Side-chain swaps in a nanobody against archaeal DNA topoisomerase I

The target was DNA topoisomerase I from Archaea, possibly a single domain of it: MSCKICGRRAKSEFCRRHEEAYKSILEVYREWQEAMSISWREYLEEIAKNPYSGRWVKDVASYLLSKSAAEEKR

The starting nanobody, numbered sequentially along its chain, was: EVQLVESGGGLVQPGGSLTLSCAASGSISSIYFEAWYRQAPGKKRELVAGISSNGNTNYADSVKGRFTISRDNAKNSVYLQMNSLRAEDTAVYYCAVSSSRYYLGIHWGQGTLVTVSS

Structure prediction before any mutation:
Amino acid sequence: MSCKICGRRAKSEFCRRHEEAYKSILEVYREWQEAMSISWREYLEEIAKNPYSGRWVKDVASYLLSKSAAEEKR
Amino acid sequence: EVQLVESGGGLVQPGGSLTLSCAASGSISSIYFEAWYRQAPGKKRELVAGISSNGNTNYADSVKGRFTISRDNAKNSVYLQMNSLRAEDTAVYYCAVSSSRYYLGIHWGQGTLVTVSS
């Protein structure tokens, strides 16, 4: 299979690096929601726009935002 | 690695004021927000206040109007000004930071005790 984000070989939807980044985004969301009073979409936007975000978390957040936008326009 | 050191806790009378400080050191790039949480005996840890890297703030309803979070970027420090203190504010207060190197993470301080008692 190919990683949906970078096209590298993957055993699932994402390669190992993007899968671990995806997991960290899921794990930390609750604390962000509590501290920042933001929605899931706003959370992903904050990750994607921050110039100091790590490459892999930025990639995943951007992918999820683009996927959600496509679904909303249906 | 990020290290967080809280200070400013202590014993104070009801109606009094206290300022908590949290100094961050180490690899502190990619900080998204800083926050104060508290945990009283027999209770779950709860948010008190949060401040984003852009300066946006959020407060628990129980502390709105009495507590103020602020940041001094030059000192890499975050503050919690606590006014009109009540017995129910008695807790261990924890500083937390959400940051990233490769993956998202959250870091916790060791805690500072605040006791509000006459």

All structures and binding outcomes here came from computation, and none was measured in an experiment.

The first mutant changed the binder's serine 30 to phenylalanine in CDR1 and serine 100 to glutamate in CDR3. The serines had hydrogen-bonded to the target backbone at Tyr52 and Gly54, respectively. Predicted affinity increased, and this became the baseline. Phe30 lay against target Asn50 and Tyr52, while Glu100 kept the Gly54 bond and also touched Ser53. The added packing may have outweighed the lost hydrogen bonds, including one from binder Tyr103 to target Glu20.

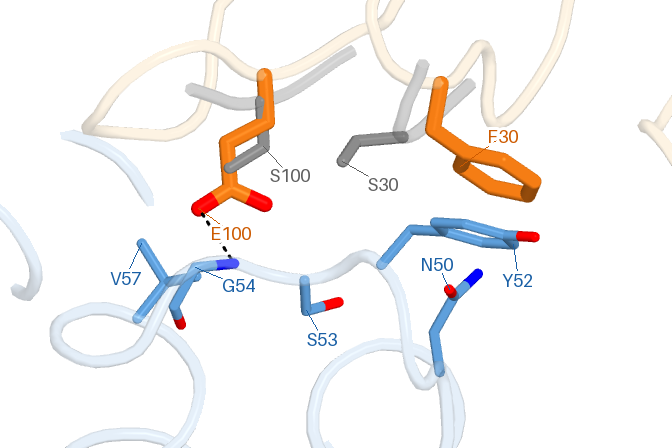
Serine 30 to phenylalanine and serine 100 to glutamate, with old side chains gray, new ones orange, and target Asn50, Tyr52, Ser53 and Gly54 blue. The close-ups each come from a single predicted structure, whose polar contacts are dashed; only those that persist from model to model count as bonds in the text.

Next came phenylalanine 30 to methionine, removing that ring, and serine 98 to valine in CDR3, removing a hydrogen bond to target Trp32. Predicted affinity increased again, and both swaps were carried forward. Met30 made no lasting contact, but Val98 met target Val28, and binder Ile31 engaged target Asn50 and Tyr52. A small nonpolar residue plausibly suited the greasy surface around Val28, though neither swap was tested alone.

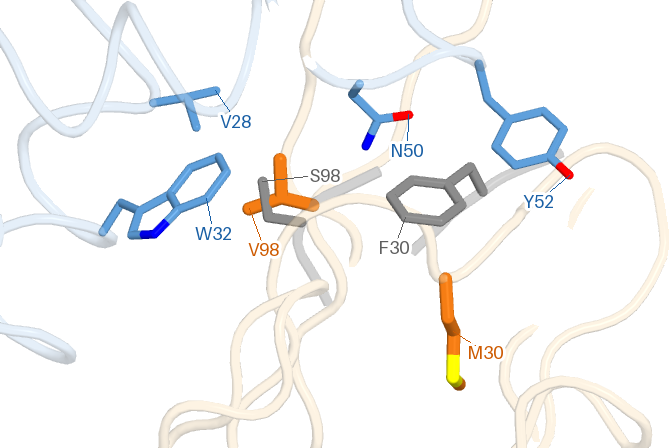
Phenylalanine 30 to methionine and serine 98 to valine, near target Val28, Trp32 and Tyr52.

Methionine 30 to serine was then paired with serine 52 to lysine in CDR2. Met30 had no steady partner, and Ser52 only grazed target Met36 and Glu46. Predicted affinity decreased sharply, so the baseline stayed. No reliable binding pose emerged, but the long lysine may have fitted poorly in this arrangement.

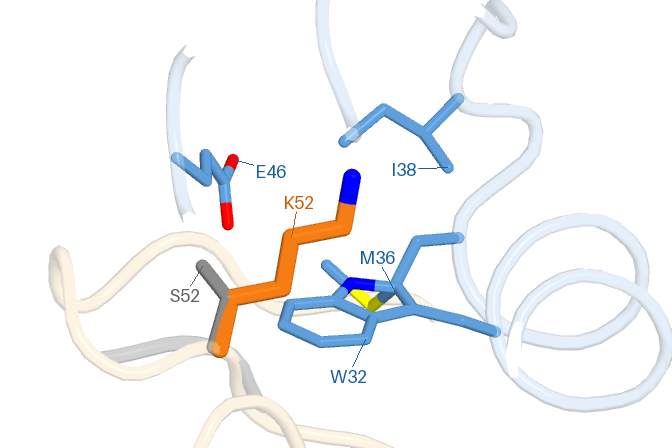
Serine 52 to lysine, overlaid on the baseline pose near target Met36 and Glu46.

Another mutant changed tyrosine 103 to proline and glycine 105 to histidine, both in CDR3. The tyrosine had covered target Arg17, Glu20, Ala21 and Trp56, while the glycine brushed Val28. Predicted affinity decreased, leaving the baseline in place. Pro103 touched only target Ser24, and His105 added little. Losing the broad aromatic contact probably cost more than a new salt bridge from binder Arg45 to target Glu31 returned.

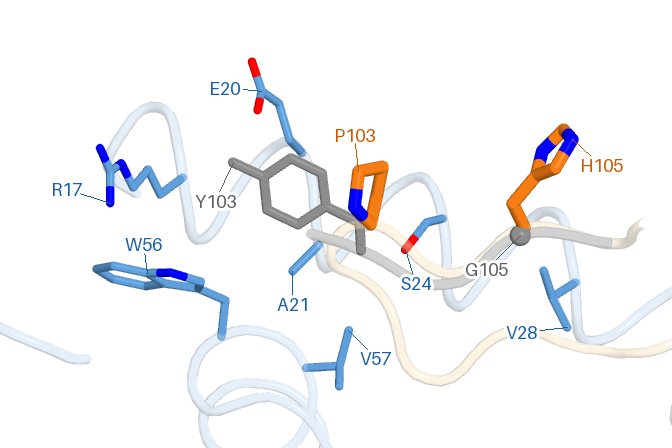
Tyrosine 103 to proline and glycine 105 to histidine, near target Glu20, Ser24, Val28 and Trp56.

Serine 52 to lysine, tyrosine 103 to proline and glycine 105 to histidine were then combined, replacing the same aromatic contact and two glancing ones. Predicted affinity increased, and all three entered the baseline. The binder shifted its pose. Lys52 lay along target Met36 and bonded to its backbone, the Pro103 backbone bonded to target Trp32, and His105 had no stable partner. Binder Tyr32 and Tyr37 gained hydrogen bonds to target Asn50 and Glu31, respectively, while binder Ile31 lost its contacts.

Only Lys52 separated this mutant from the previous one, so it helped in this setting, despite having accompanied a large decrease earlier. Proline restricts the backbone, and the altered loop may have allowed an orientation in which the lysine fitted.

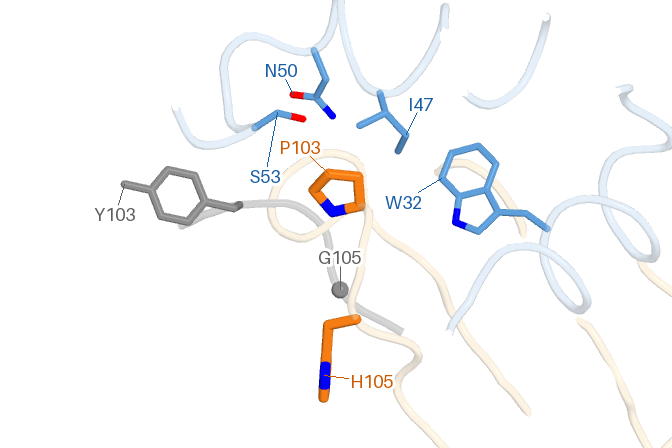
Tyrosine 103 to proline and glycine 105 to histidine, with the old binder overlaid on the new pose near target Trp32, Ile47 and Asn50.

Valine 98 to tryptophan came with arginine 101 to leucine, at CDR3 positions that had rested on target Trp32 and Tyr52, respectively. A large decrease in predicted affinity followed, and neither was kept. Both contacts survived, and Trp98 also reached target Glu31, but hydrogen bonds to target Arg30 and Ser37 disappeared. The bulky indole may have nudged the binder out of register.

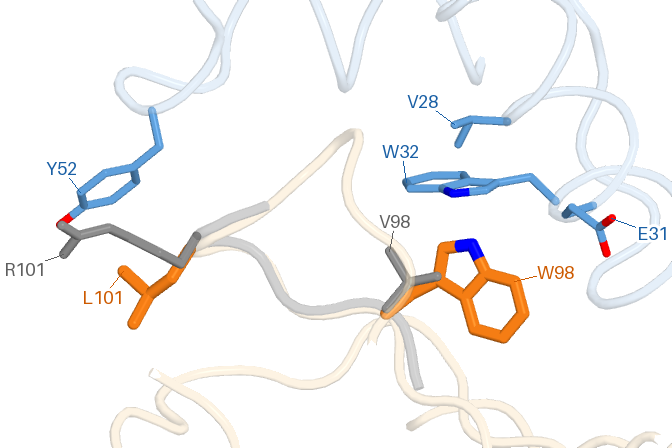
Valine 98 to tryptophan and arginine 101 to leucine, near target Glu31, Trp32 and Tyr52.

The next swaps were tyrosine 32 to isoleucine in CDR1 and asparagine 56 to isoleucine in CDR2. The tyrosine had touched target Trp32 and Met36 and bonded to Asn50, whereas the asparagine had no regular partner. Predicted affinity decreased steeply, and the baseline held. In a shifted pose, Ile32 touched target Trp32 and Asn50, and Ile56 skimmed Met36. Isoleucine lacks tyrosine's reach and hydroxyl, which may explain the loss despite new hydrogen bonds elsewhere.

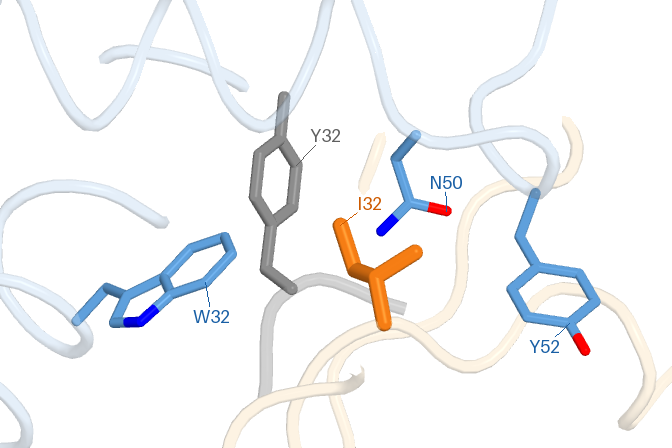
Tyrosine 32 to isoleucine, with the old binder overlaid on the new pose near target Trp32, Asn50 and Tyr52.

A triple mutant changed the binder's alanine 35 to serine, valine 98 to leucine and leucine 104 to phenylalanine. The alanine had just reached the target's own Ala35, and the valine touched Trp32. Leu104, in CDR3, sat among target Ser24, Ile25, Val28, Ile47 and Val57. Predicted affinity decreased greatly, and the mutant was dropped. Without a dependable pose, crowding of that mostly nonpolar pocket was only a guess.

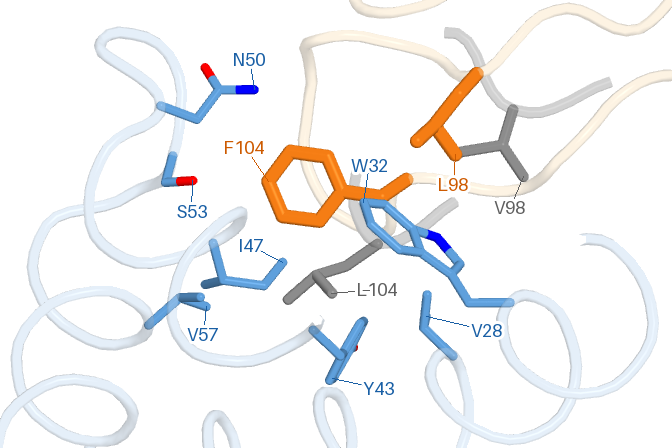
Valine 98 to leucine and leucine 104 to phenylalanine, near target Val28, Trp32, Ile47 and Val57.

Asparagine 58 to phenylalanine, glutamate 100 to serine and leucine 104 to arginine followed. Asn58, in CDR2, had bonded to target Glu34 and Ser37, the Glu100 backbone had bonded to Asn50, and Leu104 filled the pocket. The baseline stood, as predicted affinity decreased sharply. The binder could not be placed convincingly. Burying a charge and removing two hydrogen bonds were both plausible costs.

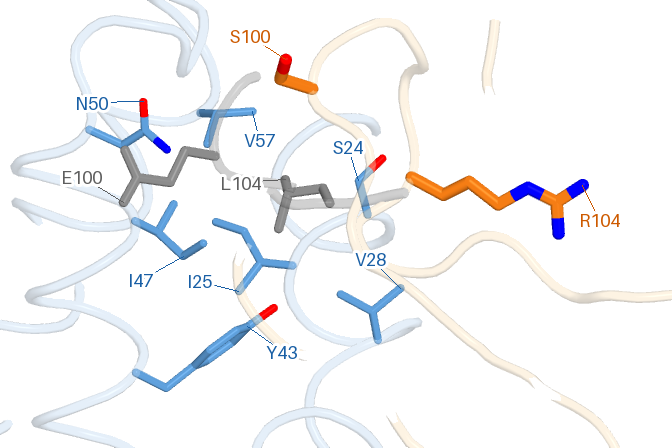
Glutamate 100 to serine and leucine 104 to arginine, overlaid on the baseline pose near target Ile25, Val28, Ile47 and Asn50.

Phenylalanine 33 to valine was tried with arginine 101 to tryptophan. The CDR1 phenylalanine had spanned target Trp32, Ala35 and Met36, and the arginine leaned on Tyr52. This pair decreased predicted affinity heavily and was set aside. The pose was uncertain, but valine was probably too short to cover that hydrophobic patch.

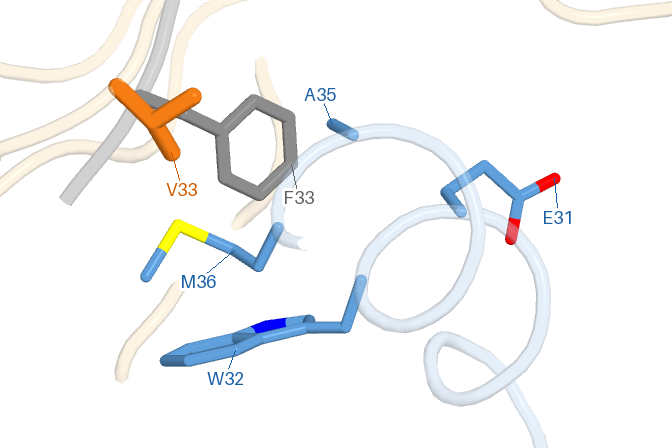
Phenylalanine 33 to valine, overlaid on the baseline pose near target Trp32, Ala35 and Met36.

Valine 98 to serine and proline 103 to leucine altered two partners of target Trp32, one touching it and one bonding through the backbone. Predicted affinity decreased by a wide margin, and neither swap stayed. No clear pose formed. Ser98 had been compatible with binding in the earliest models, so the shifted interface may have depended more on valine, on proline's stiffness, or on both.

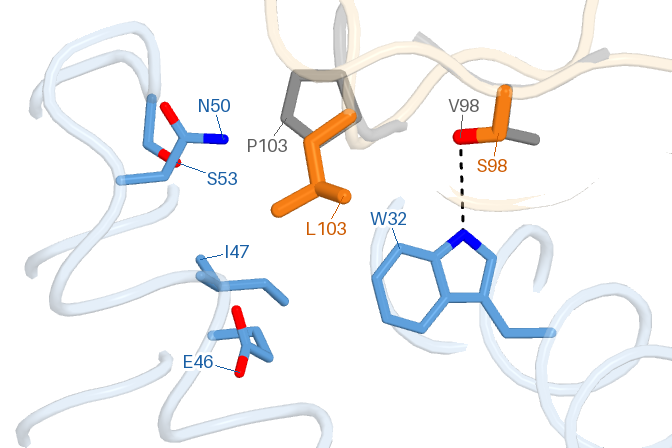
Valine 98 to serine and proline 103 to leucine, near target Trp32, Ile47 and Asn50.

Another mutant combined phenylalanine 33 to valine, arginine 101 to lysine and proline 103 to leucine. On the target, the old residues had met the patch around Ala35, Tyr52 and Trp32, respectively. The decrease in predicted affinity was large, and the baseline remained. There was no trustworthy pose to inspect. Lysine preserved the charge, making the lost ring and proline likelier suspects.

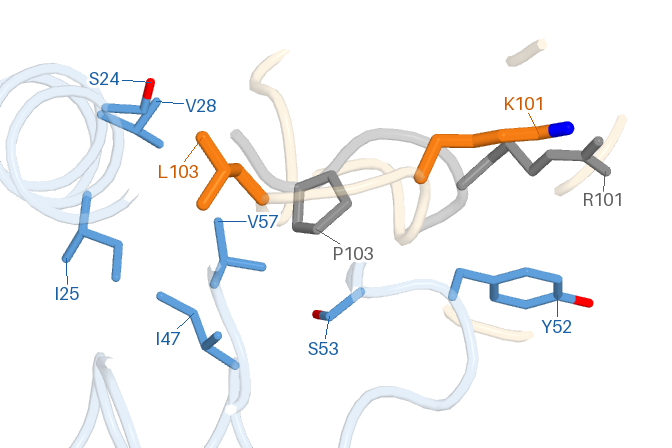
Arginine 101 to lysine and proline 103 to leucine, near target Ile47, Tyr52 and Ser53.

Glutamate 100 to glutamine and proline 103 to phenylalanine changed residues whose backbones bonded to target Asn50 and Trp32. Predicted affinity decreased strongly, so both were discarded. Those bonds persisted, and packing grew, with Gln100 on target Pro51 and Tyr52 and Phe103 on Ile47, Asn50, Ser53 and Val57. However, binder Tyr37, Arg45 and Asn58 each lost a hydrogen bond, suggesting that extra bulk in the loop disturbed the other side of the interface.

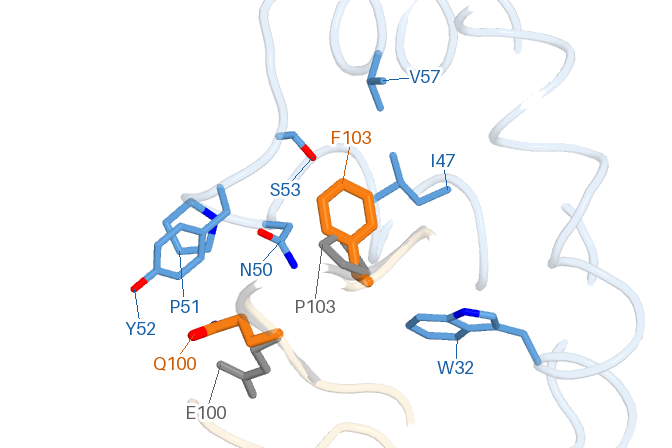
Glutamate 100 to glutamine and proline 103 to phenylalanine, near target Trp32, Ile47, Asn50 and Tyr52.

Then came valine 98 to leucine, proline 103 to lysine and isoleucine 106 to tyrosine, all in CDR3. The first two had contacted target Trp32, and the isoleucine lay against Val28 and Glu31. A steep decrease in predicted affinity left the baseline unchanged. The pose was unresolved, though three larger side chains may have overfilled the space.

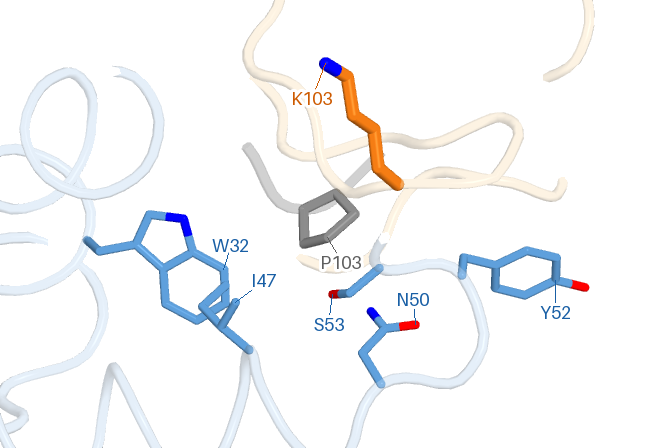
Proline 103 to lysine, overlaid on the baseline pose near target Trp32, Ile47 and Asn50.

Lysine 52 to tryptophan, arginine 101 to methionine and leucine 104 to tyrosine replaced the partners of target Met36, Tyr52 and the nonpolar pocket. Predicted affinity decreased severely, and none was retained. No credible pose resulted. Tyrosine may have been too large and polar for the pocket, and losing the lysine's hydrogen bond could also have mattered.

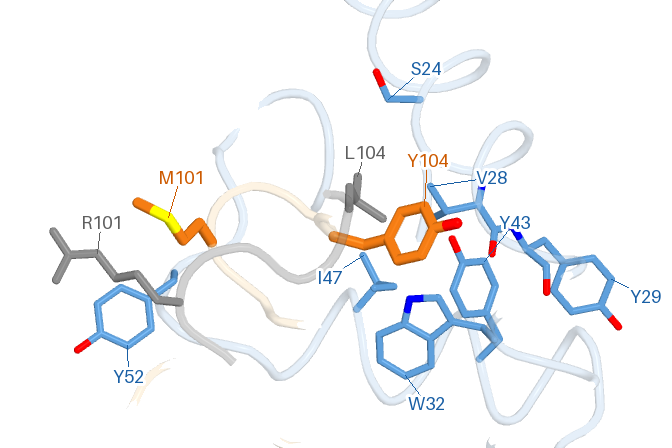
Arginine 101 to methionine and leucine 104 to tyrosine, overlaid on the baseline pose near target Val28, Ile47 and Tyr52.

Swapping the binder's tyrosine 32 to tryptophan and isoleucine 106 to leucine affected contacts with target Trp32, Met36 and Asn50, and with Val28 and Glu31, respectively. Predicted affinity decreased greatly, so the baseline was kept. The model settled on no firm pose. Both swaps preserved general chemistry, which suggested that exact shape or the tyrosine hydroxyl mattered.

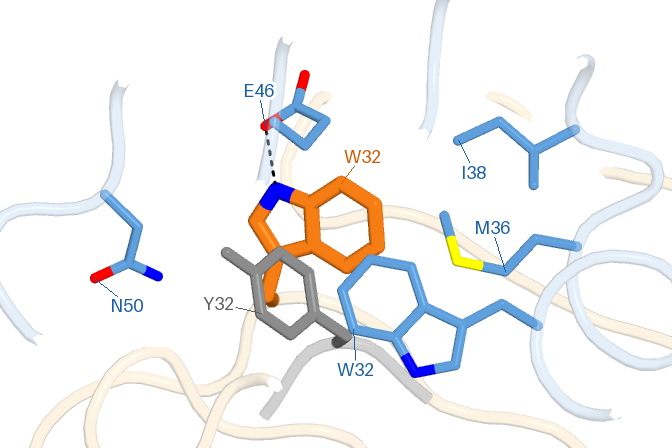
Binder tyrosine 32 to tryptophan, near target Trp32, Met36 and Asn50.

Tyrosine 32 to alanine was paired with proline 103 to leucine. Both old residues had engaged target Trp32, and the tyrosine also reached Met36 and Asn50. Predicted affinity decreased sharply, and the pair was rejected. No pose could be trusted, but alanine presumably left a gap while leucine loosened the loop.

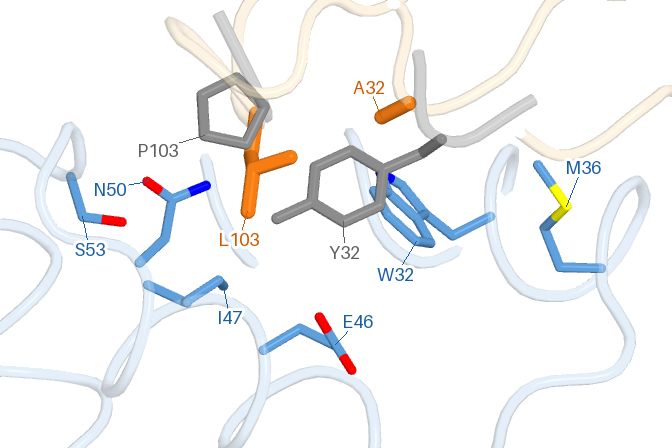
Tyrosine 32 to alanine and proline 103 to leucine, near target Trp32, Met36 and Asn50.

The best design was therefore the fifth mutant, carrying Met30, Lys52, Val98, Glu100, Pro103 and His105. It had a confidently modelled interface and a large increase in predicted affinity over the start.

Its sequence was: EVQLVESGGGLVQPGGSLTLSCAASGSISMIYFEAWYRQAPGKKRELVAGIKSNGNTNYADSVKGRFTISRDNAKNSVYLQMNSLRAEDTAVYYCAVVSERYPLHIHWGQGTLVTVSS

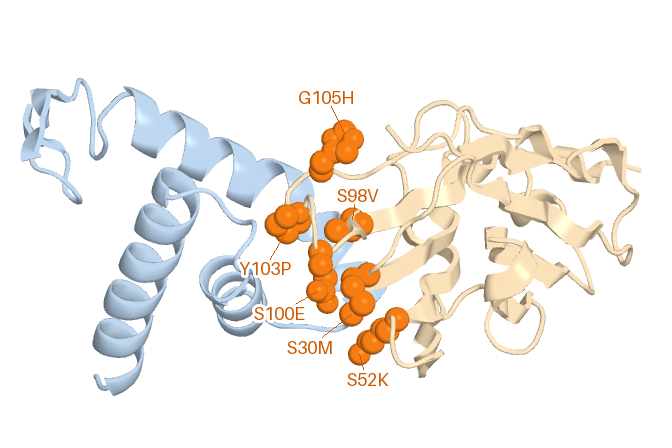
The whole final complex, with the target pale blue, the binder pale orange and side chains that differ from the start as orange spheres.

Overall, the predictions favored a closely fitted hydrophobic core against the target's helices. Binder Tyr32 and Phe33 supplied aromatic rings over target Trp32 and Met36, while binder Val98, Leu104 and Ile106 supplied branched aliphatic side chains around target Val28 and Trp32. They also favored binder Lys52 together with Pro103 and His105, and preserved hydrogen bonds from binder Tyr37, Arg45 and Asn58. Designs scored poorly with extra bulk at binder position 98, a ring or charge at 104, a smaller residue at 33, or replacements for Tyr32 or the established Pro103. Those swaps came in groups, so their individual costs remained uncertain.